The starting design was a 66-residue minibinder that laid its second helix across the β-strands of its target, a nuclear transport factor 2 family protein from Pseudomonadota.

Target sequence: MTPNSAQAQTVKETLDSLIHAASSAHLEILETLYHNDMKIYMLAGSDQLHIMNKPDFIAHLKESMKDGNTPSTWANYHLVEADETYGHVIISRKVNLTGEEKIITLSIDFIFEDGRWQITREVIYT

Starting binder sequence: SLSLAEQKQIAKEEARKIVIAIMEKLKKEGLVKSEEQEELYSKGLLDHYMRRIDKYFDEKEKELNQ

Co-folded model of the target and the binder:
Amino acid sequence: MTPNSAQAQTVKETLDSLIHAASSAHLEILETLYHNDMKIYMLAGSDQLHIMNKPDFIAHLKESMKDGNTPSTWANYHLVEADETYGHVIISRKVNLTGEEKIITLSIDFIFEDGRWQITREVIYT
Amino acid sequence: SLSLAEQKQIAKEEARKIVIAIMEKLKKEGLVKSEEQEELYSKGLLDHYMRRIDKYFDEKEKELNQ
């Protein structure tokens, strides 16, 4: 186990950059940080699981940002683990689901490929 | 001394213990709220450690078989 590695620091810095790019609606930057084979697993409602691939997710982001709505930059990191190839983060974020601000927790996997960390999986419980 | 296979098994058992401890901490902090969430999050974290362990020992095995 590598609890305080330089790789874990770079994963955290990458996720910080992604969070700020999302808050600034920089879709071009966001697209580079998601691996082409990524999946998002979303648990919503009565334990129904929804799965999005990268094209679905990018389309969702474009729609959500049309009105200038951008996500909060608030973040609370609970776990950051990595080696030179794989990363894992558990993080809380603020979202607005129905006009109410809500704190949700995400589990995120990263791979180091093409000289950068890229998200391969997100698990979101809402 | 331990064989590579024995060392790999010990590393995997340690990873399972670490995942359990992390999940218990998250549950105590109210960050994991359902059995399905716990199952998915623990699987993700365990898969992360298992990928790192497999990669490390695959590389060591290749070095010894040169």

All structures and binding changes described here were computed, and none was measured in the lab.

At one end of the interface, binder Ser34, Glu36, Gln37, Leu40 and Tyr41 covered a patch around target Leu43, Val123 and Tyr125. In the middle, binder Leu26, Leu31 and Leu45 met target His78, Leu79, His88 and Ile90. At the far end, binder Arg52 and Lys55 faced an acidic stretch formed by target Glu81, Asp83 and Glu84. Each candidate was made from, and compared with, the best design up to that point, called the parent sequence.

Against the parent sequence, the first candidate, p.Tyr41His/p.Tyr49Met, lost heavily on predicted binding. Binder Tyr41 had hydrogen-bonded to the backbone of target Thr105, Val123 and Tyr125, while binder Tyr49 lay against target Glu81. The candidate could not be placed reliably, and this result alone could not say which tyrosine was missed.

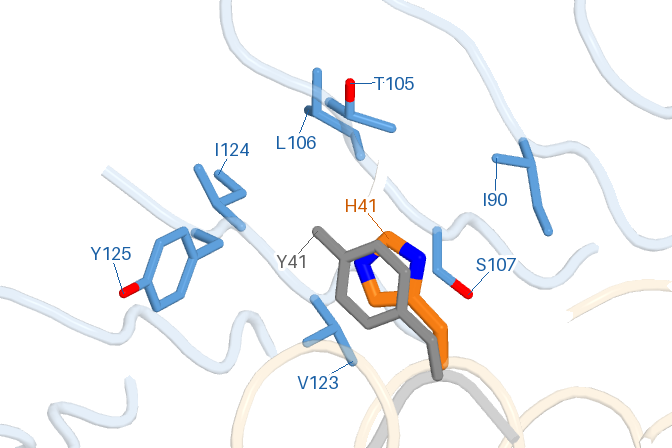
The p.Tyr41His mutation is laid onto the parent pose near target Thr105, Val123 and Tyr125, with the old side chain gray, the new one orange and target residues blue. Dashes in these pictures mark polar contacts in a single prediction; the text follows the consensus of the predictions, so the two can differ.

The binder bearing p.Ser34Lys/p.Leu45Met was predicted to stick far worse than the parent sequence. Ser34, in the binder's loop, had touched target Tyr125, and binder Leu45 had rested on target Leu79 and His88. No dependable binding mode emerged. Either a long charged residue in the loop or a more flexible one on the helix could have spoiled the fit.

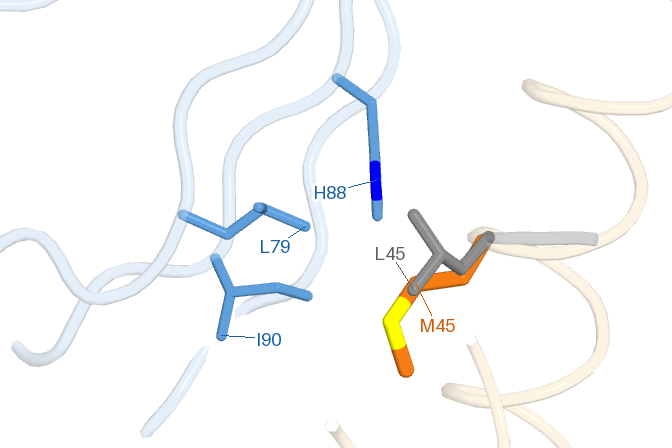
The p.Leu45Met mutation is shown with target Leu79, His88 and Ile90.

With p.Leu26Phe, the modelled grip on the target was much weaker. Leu26 had reached from the binder's first helix to target Ile90. Phenylalanine kept the position hydrophobic, so size or shape was the likelier problem, though there was no trustworthy pose in which to look for a clash.

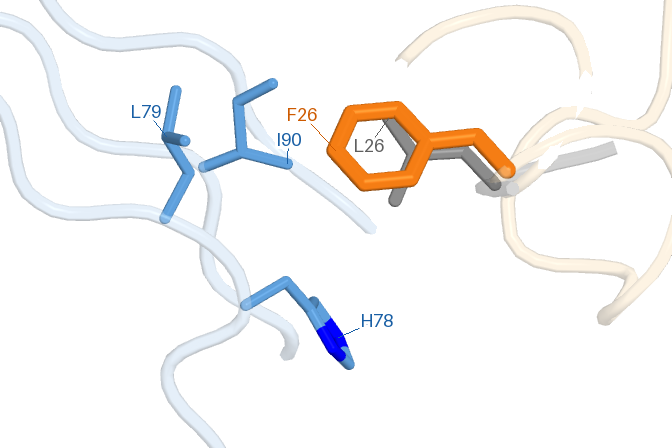
The p.Leu26Phe mutation is overlaid on the parent pose beside target His78, Leu79 and Ile90.

In silico, the affinity of p.Gln37Glu fell far below that of the parent sequence. Binder Gln37 had lain against target Tyr125, and the mutant found no convincing position. Glutamate is nearly the same shape as glutamine, which suggested that a negative charge was unwelcome beside that aromatic ring.

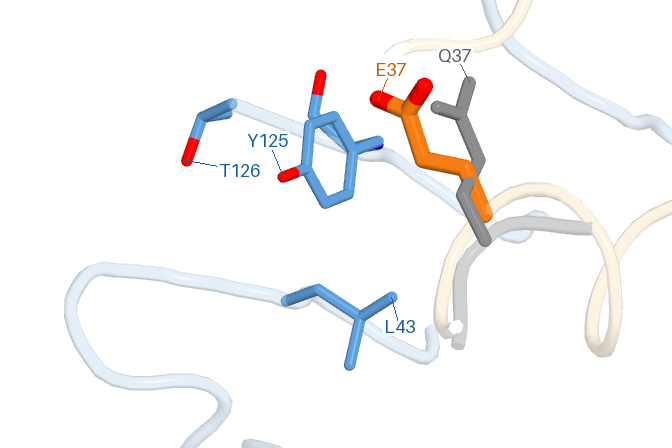
The p.Gln37Glu mutation is drawn on the parent pose with target Leu43, Tyr125 and Thr126.

Carrying p.Leu31Lys/p.Glu36Lys, the binder was expected to underperform the parent sequence badly. Its loop residue Leu31 had contacted target His78, and its Glu36 had contacted target Leu43. The new complex was too uncertain to show what either lysine did.

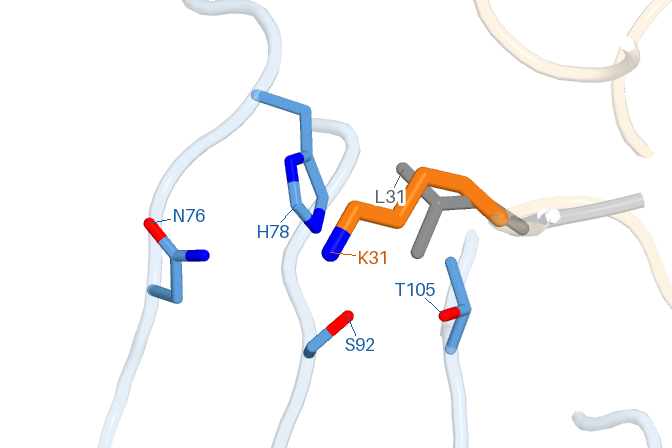
The p.Leu31Lys mutation is laid onto the parent pose near target His78, Ser92 and Thr105.

Set against the parent sequence, p.Tyr41Asn lost by a wide margin in computed binding and gave no reliable pose. Asparagine can hydrogen-bond, but it was probably too small to replace the ring that had covered target Thr105, Leu106, Ser107 and Val123.

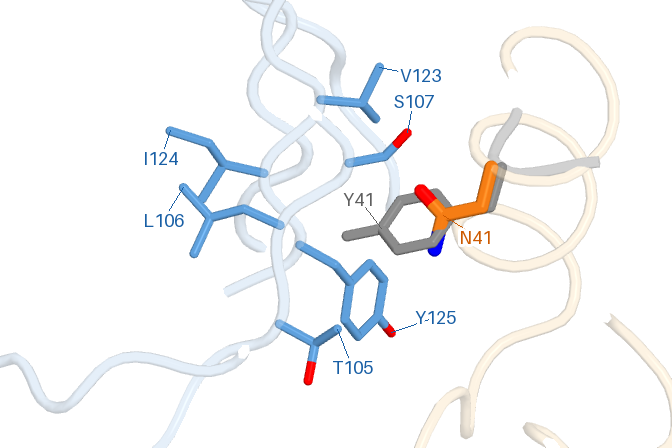
The p.Tyr41Asn mutation is overlaid on the parent pose with target Thr105, Leu106, Ser107 and Val123.

The candidate bearing p.Tyr41His alone was predicted to stick better, and it became the parent sequence. Binder His41 gave up the tyrosine's backbone hydrogen bonds but kept a ring against target Thr105 and Leu106, and it hydrogen-bonded to target Ser107. Elsewhere, binder Ile22 reached target Leu79 and binder Leu31 gained a backbone hydrogen bond to target Thr105, while binder Ser34 left target Tyr125. The gain may therefore have involved a small reseating. The result also pointed to p.Tyr49Met as the damaging mutation in the first candidate.

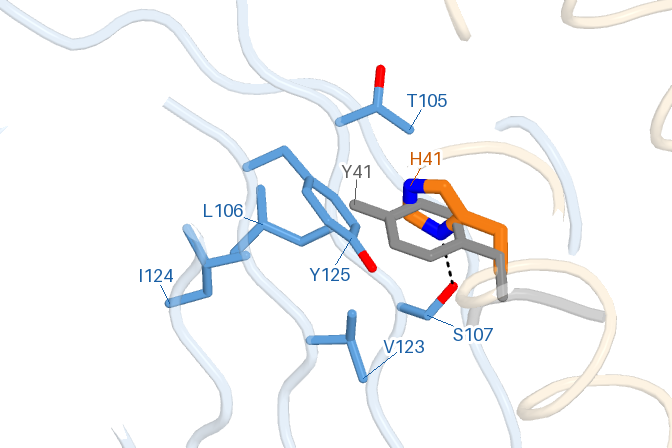
The p.Tyr41His mutation is shown with target Thr105, Leu106 and Ser107.

With p.Gln37Tyr, the binder was computed to grip far worse than this new parent. An aromatic partner for target Tyr125 might have seemed attractive, but the glutamine's contact gave way to no well-defined complex, perhaps because the ring lacked room.

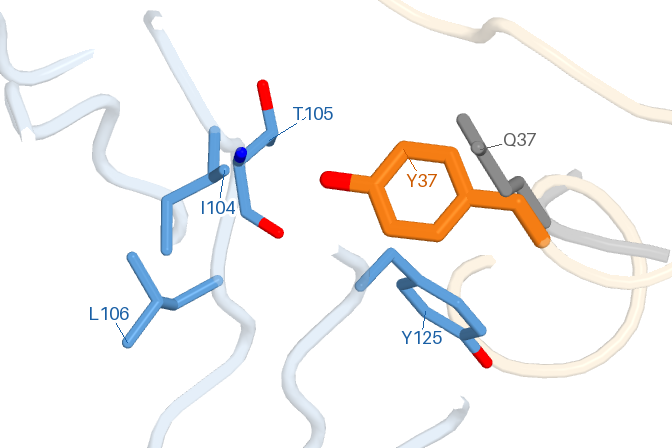
The p.Gln37Tyr mutation is drawn on the parent pose near target Thr105 and Tyr125.

The predicted affinity of p.Leu31Glu/p.Leu45Arg declined steeply relative to the parent sequence. Binder Leu31 had engaged target His78 and Thr105, and binder Leu45 had covered target Leu79 and His88. The candidate adopted a different pose, in which its Glu31 had no stable partner and its Arg45 formed a salt bridge with target Glu13. Charging both leucine positions plausibly made the original site unfavorable.

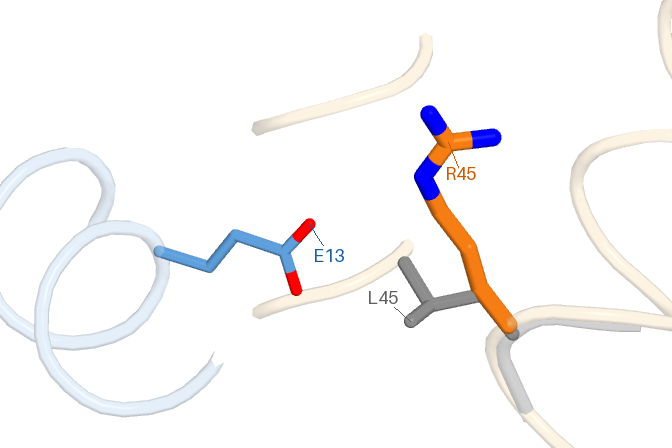
The p.Leu45Arg mutation is shown with target Glu13, the old binder laid onto the new pose.

Once p.Arg52Gln was included, the binder was expected to fall far short of the parent sequence. Binder Arg52 had formed salt bridges with target Glu81 and Asp83, hydrogen-bonded to the backbone of target Ala82 and leaned on target Tyr86. The mutant had no credible pose, presumably because a shorter, neutral side chain could not sustain that network.

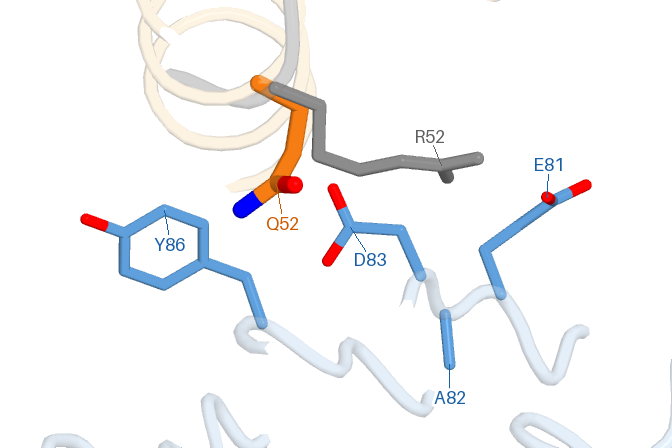
The p.Arg52Gln mutation is overlaid on the parent pose among target Glu81, Ala82, Asp83 and Tyr86.

Compared with the parent sequence, p.Met23Val/p.Gly44Glu lost heavily on modelled binding. Binder Met23 had only grazed target Ile90, as had binder Gly44 with target His88 and Asp109, so lost contacts explained little. Valine is a poor helix former and glutamate needs space that glycine does not, but without a reliable structure both explanations remained conjecture.

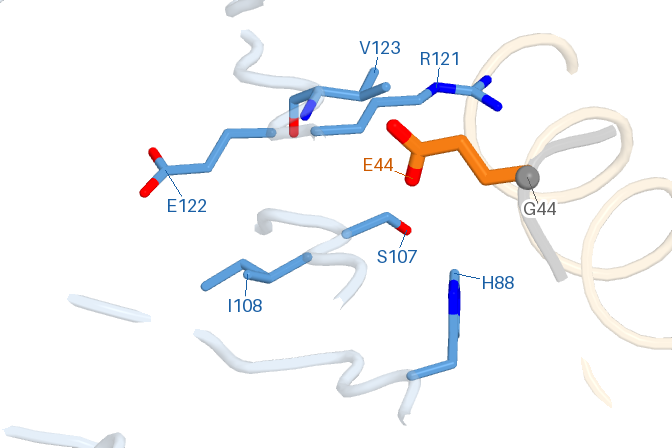
The p.Gly44Glu mutation is laid onto the parent pose near target His88, Ser107 and Arg121.

The binder bearing p.Ile18Lys/p.Glu36Lys was predicted to hold the target better than the parent sequence, and both mutations were carried forward. On the binder's first helix, Ile18 had made no consistent contact, whereas Lys18 formed a salt bridge with target Glu81. Binder Lys36 lay against target Leu43, as the glutamate had. Binder Leu45 lost touch with target Leu79, and binder His48 with target Glu81. The new salt bridge was an appealing explanation, but neither mutation was tested alone. Since Lys36 was tolerated here, suspicion for the earlier double-lysine loss fell on p.Leu31Lys.

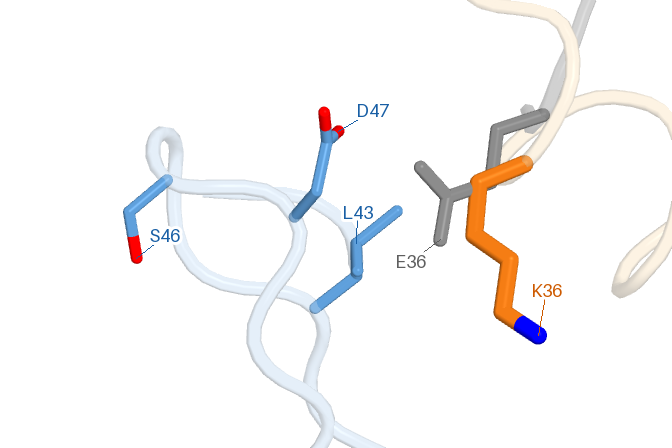
The p.Glu36Lys mutation is shown with target Leu43, Ser46 and Asp47.

With p.Gln37Trp/p.Leu40Met, the predicted grip weakened sharply, and the binder could not be placed with confidence. Its Gln37 had rested on target Tyr125, and its Leu40 on target Leu43 and Val123. Trouble with tryptophan would echo the tyrosine result at that position, although the methionine could also have contributed.

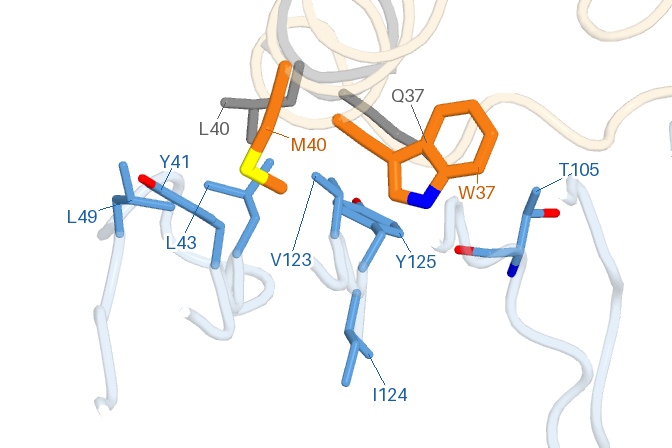
The p.Gln37Trp/p.Leu40Met mutations are drawn on the parent pose with target Leu43, Val123 and Tyr125.

In silico, the affinity of the reversion p.His41Tyr improved over the parent sequence, and it was kept along with both lysines. Binder Tyr41 traded the histidine's hydrogen bond to target Ser107 for one to the backbone of target Thr105, and it reached target Val123 again. Binder Lys33 met target Tyr125, binder Leu40 gained a backbone hydrogen bond to target Arg121, and binder Leu45 returned to target Leu79. In exchange, binder Ile22, Leu26 and Leu31 lost their links to target Leu79, His78 and Thr105, respectively. The preferred ring thus appeared to depend on the lysine background, for reasons the contacts did not reveal.

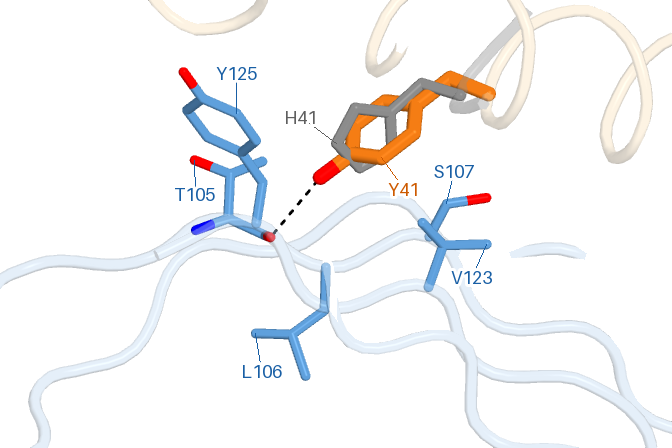
The p.His41Tyr mutation is shown with target Thr105, Ser107 and Val123.

With p.Leu40Arg/p.Lys55Gly included, the binder was expected to trail the parent sequence by a long way. Binder Leu40 had sat on target Val123, and binder Lys55 had formed salt bridges with target Asp83 and Glu84. In an altered pose, binder Arg40 hydrogen-bonded to the backbone of target Thr126, while binder Gly55 made no lasting contact. Both ends of the helix had been disturbed, and either could account for the loss.

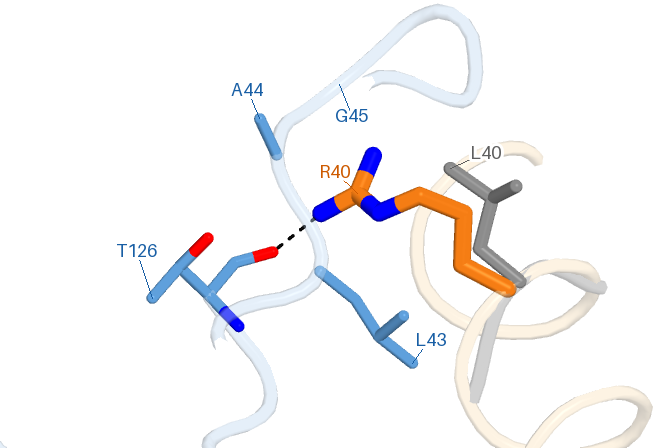
The p.Leu40Arg mutation is shown near target Leu43 and Thr126, the old binder laid onto the new pose.

Against the parent sequence, p.Gln37Ala/p.His48Arg lost badly on predicted binding. Binder Ala37 still touched target Tyr125, and binder Arg48 kept the histidine's contacts with target Glu81, Tyr86, Gly87 and His88 while adding a salt bridge to that glutamate. Contacts were also gained with target Leu79 and Tyr125. However, binder Arg52 lost its bonds to target Glu81 and Ala82, and binder Arg51 lost a salt bridge with target Asp109. The new arginine may have competed with its neighbors, though the alanine could not be cleared.

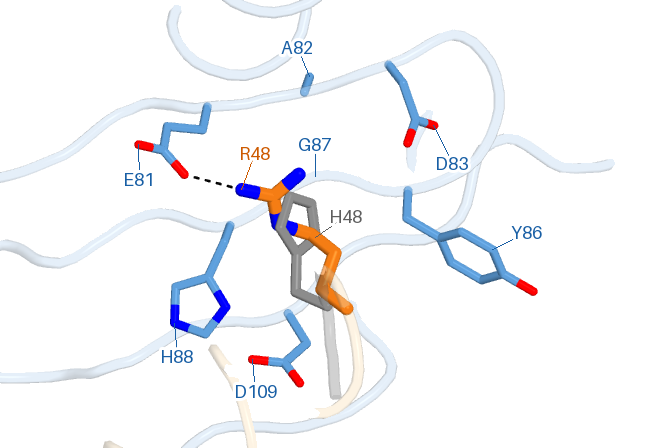
The p.His48Arg mutation is shown with target Glu81, Tyr86, His88 and Asp109.

The candidate bearing p.Leu40Glu was modelled as sticking far worse than the parent sequence. Leucine had offered a nonpolar surface to target Val123, and the mutant settled into no clear pose, probably because a carboxylate is costly to bury there.

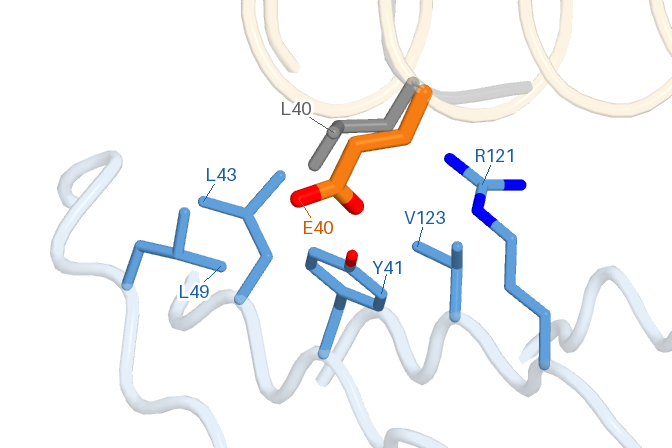
The p.Leu40Glu mutation is overlaid on the parent pose near target Leu43, Arg121 and Val123.

With p.Gly44Glu alone, the computed grip was much poorer. Binder Gly44 had just brushed target His88, Asp109 and Arg121. The glutamate formed a salt bridge with target Arg121, hydrogen-bonded to target Tyr125 and lay against target Leu43 and Val123, but it did so in a different pose. Glycine probably served by letting the helix sit close to the sheet, and richer contacts at one residue did not make up for the move.

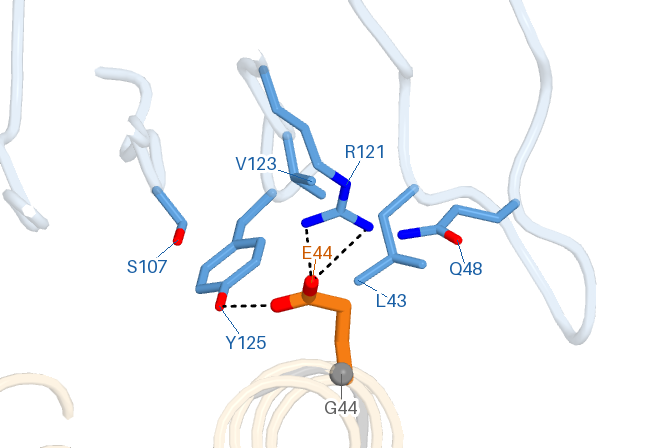
The p.Gly44Glu mutation is shown with target Leu43, Arg121, Val123 and Tyr125, the old binder laid onto the new pose.

The best design overall carried p.Ile18Lys/p.Glu36Lys, with binder position 41 back at tyrosine. Its predicted binding was far better than that of the start, and its interface was modelled with confidence.

Final binder sequence: SLSLAEQKQIAKEEARKKVIAIMEKLKKEGLVKSEKQEELYSKGLLDHYMRRIDKYFDEKEKELNQ

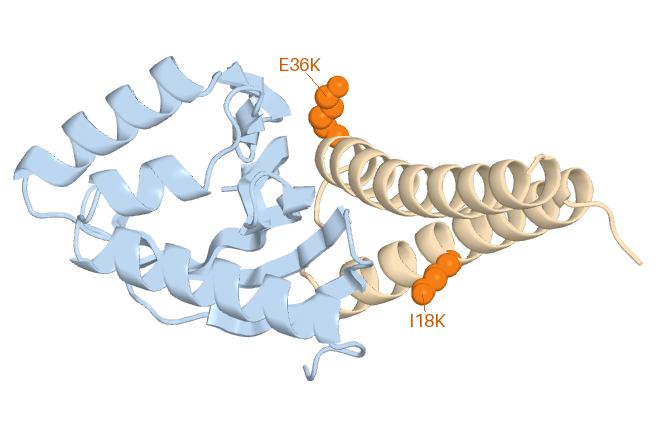
The whole final complex is shown with the target pale blue, the binder pale orange and the p.Ile18Lys/p.Glu36Lys side chains as orange spheres.

Taken together, the predictions favored a binder that met the target's acidic residues with well-placed positive charges: Arg52 for target Glu81 and Asp83, supported by Lys18, Arg51 and Lys55. Lys36 accompanied the improvement, whereas a further arginine at binder position 48 came with a large loss. Over the sheet, they favored leucines at binder positions 26 and 40, and probably at 31 and 45, which were only changed in pairs. They also favored glutamine at binder position 37, glycine at 44, tyrosine at 49 and a ring capable of hydrogen bonding at 41, preferably tyrosine once both lysines were present. They argued against charge at the leucine positions where it was tried, aromatic bulk at binder positions 26 and 37, glutamate at 37 or 44, asparagine at 41, and giving up the arginine at 52.